# Tuning a helical minibinder against TNF receptor superfamily member 14

TNF receptor superfamily member 14, also known as HVEM, is a cell-surface receptor that helps regulate immune responses. The binder is a 72-residue, three-helix miniprotein.

Target sequence: TWPPSWRPAPKADLLRLVLYVTFLGAPCCAPALPSCKEDEYPVGTECCPKCSPGYRVKQVCGELTGTVCEPCPPGTYIAHLNGLSKCLKCQMCDPAMGLLATRNCSRTENTLCSCGPGHFCVLRDGDHCAACQAHATSSPGQRVQEGGTKGQDTLCQNCPPGTFSPNGTLEGCQHRT

Starting binder: SMTEIEAAVDEAEEIFDSLSDIEEKREFIREIEEIKEVFEELARETGNSTAKYYAEVLEYLIQELKNDLRRQ

Predicted structure:
């Protein structure tokens, strides 16, 4: 069905249309197509062997040939058995977001970014940290209750009456003179 | 066919790159996530291997777009 005219048209409509048309153009009234095995992917009405991790499909299988697989080019990867003709680009760890690479990209594994020193993760996406924030420092009059970790910010608490923490970074409170 | 799906995925990547606003890019990813969920439910309800494959392809596209968004 078409979206109402008063809303902006969804920008993914071409992708949606192609997938629905190709799905419905397969025997859409059959309760299930002959299932491809876990190590195969559908190509038209046939199943082709998937490529191994680190390889992309160069040529789909044919009557007399299996799938022709080719290594991912440098700077790209695929982590699983796949039927993809393009490898995924390795991610870059943006230092402006506080991220450092803890695992370099390989043909079979994406770059793994984590928070660098003095930062903790504020936004996760699956197993990946997407953004880091600098740890809070204690304000004057507060002390560090718990130091920050990569997964948790610094905890601060007020100094006891009659004491202070000049820069909010001391673990202890000093008495006023 | 696979060529048609691959061309549609490439077009989706081009559309994503043409968006200038971060929030528009996030909304585009959410639209693709909605499409993936349809095929995930179809695969779960029917066992259809094509629906499962479409969901897998869309998951890869979503991850690539999220990676690109982090870089921008």
């Amino acid at each position: 069905t078409w979206p109402p005219s008063w809303r902006p048209a969804p920008k993914a409509d071409l992708l949606r249309l192609v997938l629905y048309v190709t799905f419905l153009g397969a025997p859409c009234c059959a309760p299930a197509l002959p299932s491809c095995k876990e190590d195969e992917y559908p190509v038209g009405t046939e199943c082709c062997p998937k490529c191994s991790p680190g390889y992309r499909v160069k040529q789909v299988c044919g009557e007399l040939t299996g799938t022709v697989c080719e290594p991912c080019p440098p700077g790209t990867y695929i982590a699983h058995l796949n039927g993809l003709s393009k490898c995924l680009k390795c991610q870059m760890c943006d230092p402006a977001m506080g991220l450092l690479a803890t695992r370099n990209c390989s043909r079979t594994e994406n770059t793994l970014c984590s928070c660098g020193p003095g930062h903790f993760c504020v936004l996760r996406d699956g197993d990946h940290c997407a953004a880091c924030q600098a740890h809070a420092t204690s304000s004057p009059g507060q002390r560090v209750q718990e130091g920050g970790t990569k997964g948790q910010d610094t905890l601060c608490q007020n100094c006891p009456p009659g004491t202070f923490s000049p820069n909010g970074t001391l673990e202890g409170c000093q008495h006023r003179t | 066919s696979m060529t048609e799906i691959e061309a549609a995925v490439d077009e989706a990547e081009e559309i994503f790159d043409s968006l200038s606003d971060i929030e528009e890019k996030r909304e585009f990813i959410r639209e693709i996530e909605e499409i993936k969920e349809v095929f995930e439910e179809l695969a779960r309800e029917t066992g259809n291997s094509t629906a499962k494959y479409y969901a897998e392809v869309l998951e890869y596209l979503i991850q690539e777009l999220k990676n690109d968004l982090r870089r921008q």

The site on the target includes a greasy helix running from L14 to F23, a patch around Y41 and P42, a stretch of loop from Y77 to M92, and the nearby D125. Every structure and outcome here comes from computation, with no assay behind it. In each round, a script makes one mutation in the running best, which is at first the starting binder.

Round 1. A8T changes a small residue on the binder's first helix, where alanine rests against the target's V18. Does the mutation leave predicted affinity intact? Result: Yes, it stays about the same, and the running best is unchanged. Threonine sits against the target's L15 and L19 instead, while binder F28 also reaches target L15. There seems to be room for a slightly larger side chain, but trading one greasy contact for others brings no clear benefit.

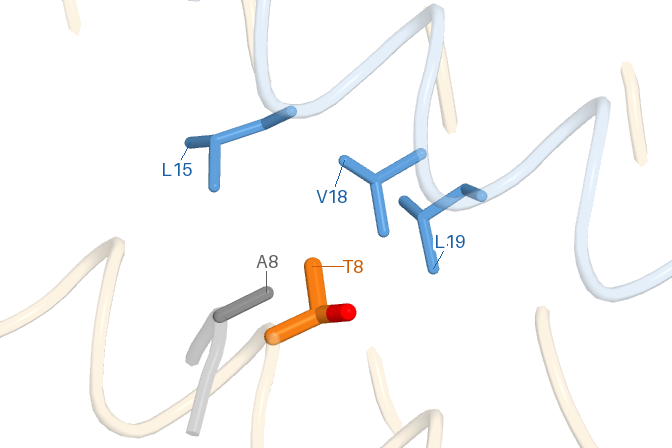
A8T beside the target's L15, V18 and L19, with the old side chain in gray, the new one in orange and target residues in blue. Each close-up shows one of several predicted models, with close polar atoms joined by dashes; a bond that most other predictions lack is treated as absent in the text.

Round 2. K66Y replaces a lysine on the binder's third helix that forms a salt bridge with the target's D125. How would this change modelled engagement with the target? Result: Engagement is essentially unchanged, so lysine stays. The tyrosine lies against the target's D125 and G126, and binder R26 picks up a salt bridge to D125. The new contacts may compensate, or the original charge pair may simply be worth little.

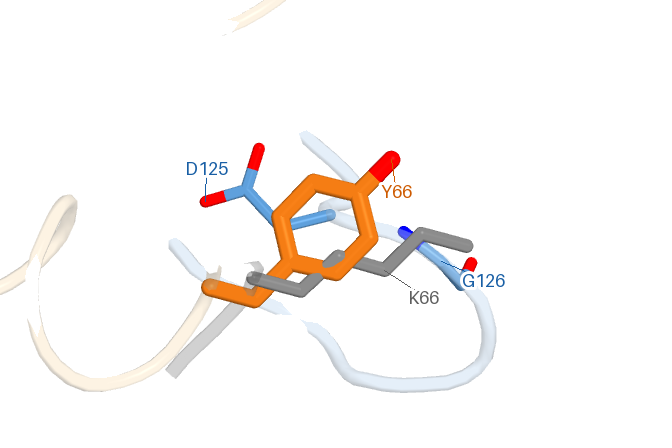
K66Y with the target's D125 and G126.

Round 3. E4M alters a glutamate near the start of the binder that only grazes the target's V18 and T22. Is predicted binding lower or higher afterward? Result: Neither; it is much the same, and the mutation is set aside. Methionine finds the target's V21 and binder E31 pairs with target R16, but some binder contacts with the target's Y20 and F23 disappear. These gains and losses may cancel.

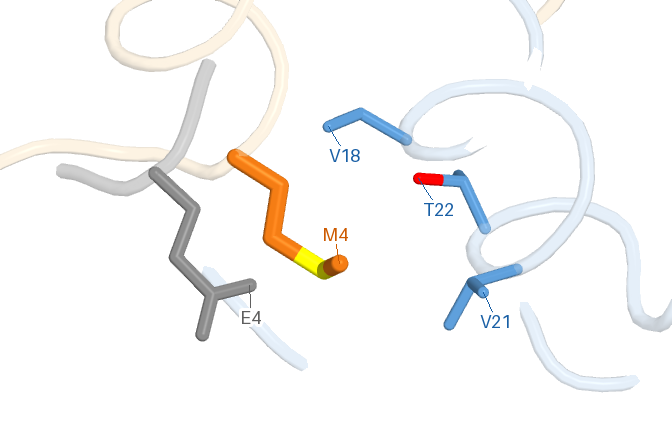
E4M with the target's V18, V21 and T22.

Round 4. Q63E puts a negative charge on the binder's third helix, at a glutamine with no lasting hold on the target. Would you keep this variant or drop it? Result: Keep it; predicted binding improves, and it becomes the running best. Glutamate hydrogen-bonds to the target's Y77 and leans on its L88, and binder N67 now bonds to Y77 too. A carboxylate is a stronger hydrogen-bond acceptor than an amide of similar size, which probably helps it settle against the tyrosine.

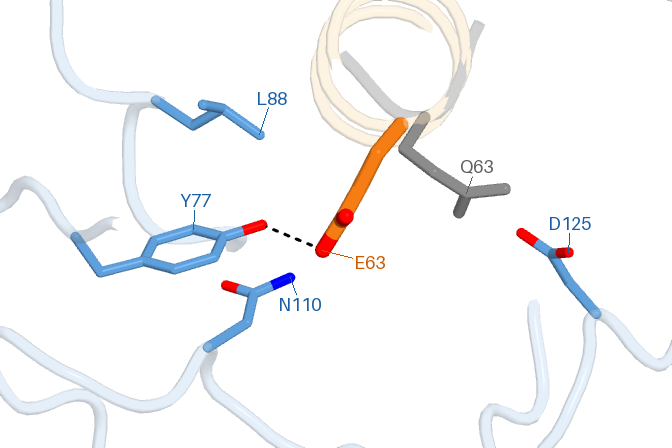
Q63E with the target's Y77, L88, N110 and D125.

Round 5. Y53Q swaps out a binder tyrosine that lies against the target's Y41, P42 and G83 and hydrogen-bonds to the G83 backbone. Judge this variant: does predicted binding drop? Result: Yes, it drops, so tyrosine stays. Glutamine still touches the target's Y41 and P42 but loses G83. The ring likely does two jobs, offering a flat face to the aromatic and proline side chains while holding a hydroxyl far enough out to reach the backbone.

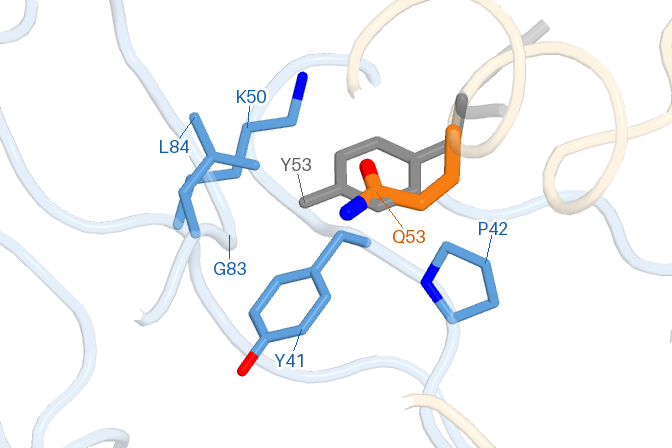
Y53Q with the target's Y41, P42, K50, G83 and L84.

Round 6. E63R reverses the charge of the binder glutamate that contacts the target's Y77 and L88. What does this do to predicted recognition of the target? Result: Recognition suffers, and glutamate is retained. Arginine only brushes Y77, and binder N67 also loses its bond to that tyrosine. Since glutamate outdoes both glutamine and arginine, the position appears to prefer a charged hydrogen-bond acceptor.

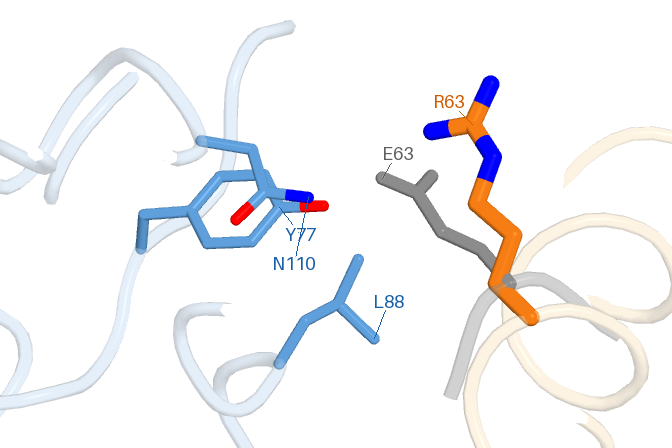
E63R with the target's Y77, L88 and N110.

Round 7. K66F puts a purely hydrophobic ring in place of the binder lysine that lies along the target's D125 and pairs with its charge. Does predicted affinity survive intact? Result: Yes, it holds about level, and the running best stays. Phenylalanine keeps touching D125, though the salt bridges to it from binder positions 66 and 70 are both gone. Taken with K66Y, this suggests that a positive charge at 66 is dispensable, at least when a bulky side chain takes over.

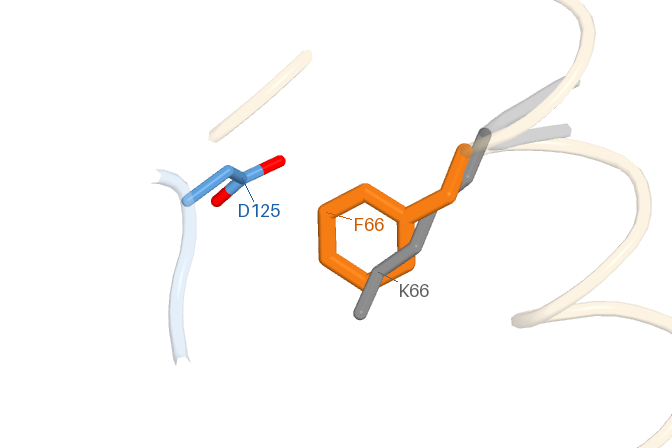
K66F with the target's D125.

Round 8. E31Q neutralizes a glutamate on the binder's second helix. It nestles against the target's P10, K11 and A12, hydrogen-bonds to the backbone of the latter two, and forms a salt bridge with target R16. How would the mutation change modelled engagement? Result: It makes no real difference and is not carried forward. Glutamine keeps the contacts with P10 and A12, including the A12 backbone bond, and gives up the rest. Shape and some hydrogen bonding seem sufficient here without the charge.

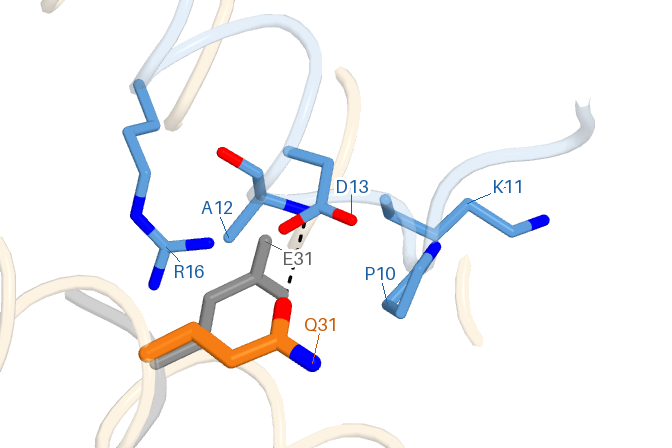
E31Q with the target's P10, K11, A12, D13 and R16.

Round 9. F39Y adds a hydroxyl to a phenylalanine on the binder's second helix that presses against the target's L19 and F23. Is predicted binding lower or higher? Result: Lower, so phenylalanine stays. The binder shifts on the target, leaving tyrosine with only a glancing contact to target L24, and binder L19, F28 and E31 lose contacts around the target's P10 and K11. The likely trouble is that a snug, greasy spot cannot take an extra polar group without rearranging.

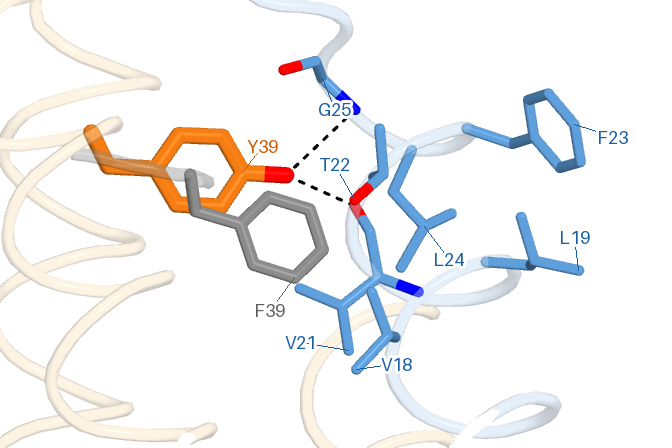
F39Y with the target's L19, T22, F23, L24 and their neighbors.

Round 10. R71K exchanges one positive residue for another near the binder's C-terminus, where arginine hydrogen-bonds to the backbone of the target's C90. Would you keep it or drop it? Result: Drop it; predicted binding suffers. Lysine misses that bond and merely skims the target's M92. Binder E64 also loses its contact with target L88, and binder N67 its bond to target Y77. Positive charge alone is apparently not enough.

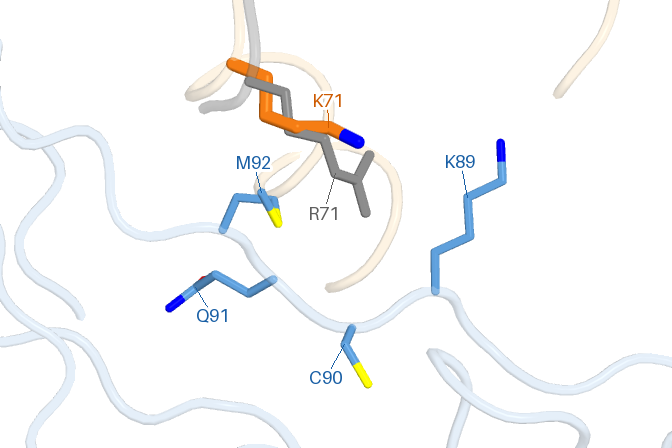
R71K with the target's K89, C90, Q91 and M92.

Round 11. R71V replaces the same binder arginine, bonded to the target's C90 backbone, with a short hydrophobic side chain. Judge the variant: does modelled binding drop? Result: Yes, it falls, and arginine remains. Valine makes little contact with the target's M92, while binder E64 and K66 let go of the target's L88 and D125, respectively. Valine has neither arginine's reach nor its polar tip, which may leave this end of the helix less well anchored.

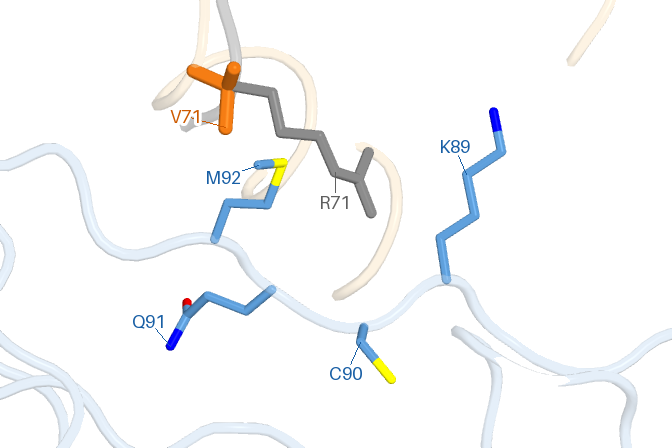
R71V with the target's K89, C90, Q91 and M92.

Round 12. D68S removes a negative charge from the binder's third helix, at an aspartate that makes no consistent contact with the target. What is the effect on predicted recognition? Result: Recognition improves, and this variant, which also carries Q63E, becomes the running best. Serine has no consistent target contact either. Farther off, binder I5 and Y54 gain contact with the target's L19, and binder A8 with its V18. Those same contacts appeared with the weaker Y53Q variant, however, so they do not explain the gain, which is presumably indirect.

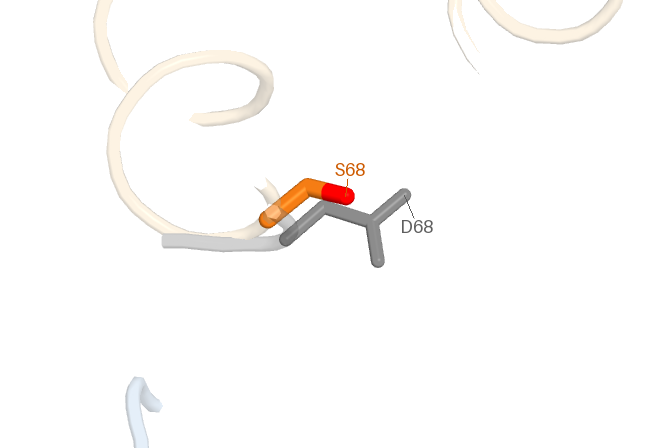
D68S, with no target residue close enough to be drawn.

Round 13. R71N tries a short polar side chain in place of the binder arginine, which in the running best stretches along the target's K89, Q91 and M92 and bonds to the C90 backbone. Is predicted affinity left intact? Result: No, it drops, and arginine stays. Asparagine hydrogen-bonds to the backbone of both C90 and M92 and still touches Q91 and M92, but it loses K89, and binder N67 slips off Q91. So backbone bonding does not suffice either. Arginine probably succeeds by combining length with a broad, charged, hydrogen-bonding tip, which lysine, valine and asparagine cannot match.

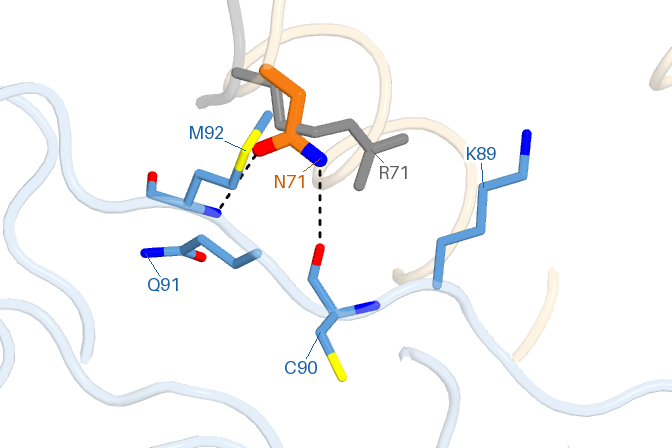
R71N with the target's K89, C90, Q91 and M92.

Round 14. E64D shortens a binder glutamate that rests on the target's L88 and hydrogen-bonds to its K89 backbone. How would that change modelled engagement? Result: Engagement is about the same, and the running best keeps glutamate. Aspartate makes the same contacts, which suggests that either length can bring a carboxylate within reach.

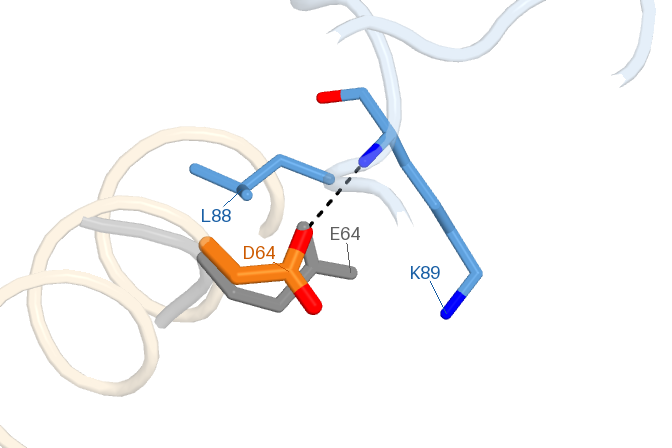
E64D with the target's L88 and K89.

Round 15. F39Y returns, now on the binder carrying Q63E/D68S, where the phenylalanine sits among the target's L19, Y20 and F23. Is predicted binding lower or higher in this setting? Result: Much lower, and the mutation is discarded. Tyrosine touches the target's L19 and hydrogen-bonds to its backbone, but loses Y20 and F23. The binder shifts again, and its E31 loses contacts with the target's P10 and K11. As in round 9, the hydroxyl appears to disrupt hydrophobic packing, and a new hydrogen bond does not repay the cost.

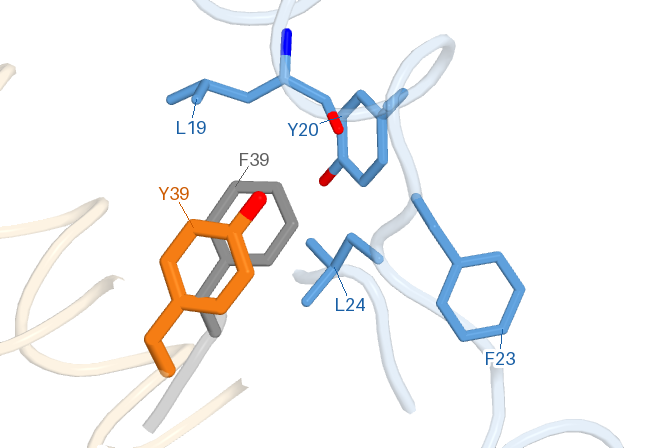
F39Y with the target's L19, Y20, F23 and L24.

The overall best design carries Q63E/D68S. It is predicted to bind far better than the starting binder, and its interface is modelled with confidence.

Final binder: SMTEIEAAVDEAEEIFDSLSDIEEKREFIREIEEIKEVFEELARETGNSTAKYYAEVLEYLIEELKNSLRRQ

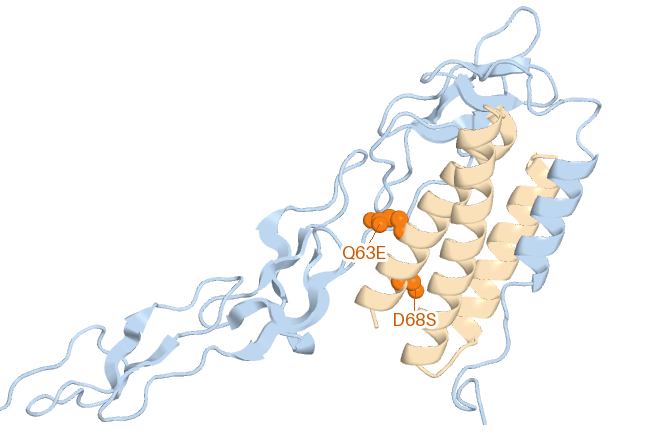
The final complex, with the target in pale blue, the binder in pale orange and the side chains changed by Q63E/D68S as orange spheres.

So what does this target want? Along its greasy helix, the predictions favor hydrophobic packing, with phenylalanine at binder position 39 against the target's L19, Y20 and F23. Binder I5, I32, L42, Y54 and L58 also cover this helix, though their importance is untested. At the target's Y41, P42 and G83, tyrosine is preferred at binder position 53, where it supplies both a ring and a hydrogen bond.

Along the target's loop from Y77 to M92, the predictions favor glutamate at binder position 63 and arginine at 71. They also prefer serine to aspartate at 68, for reasons the contacts leave open. Binder positions 4, 8, 31, 64 and 66 tolerate the substitutions tried, without gaining from them. The changes to avoid, as computed, are a hydroxyl on the ring at 39, glutamine at 53, arginine at 63, and lysine, valine or asparagine at 71.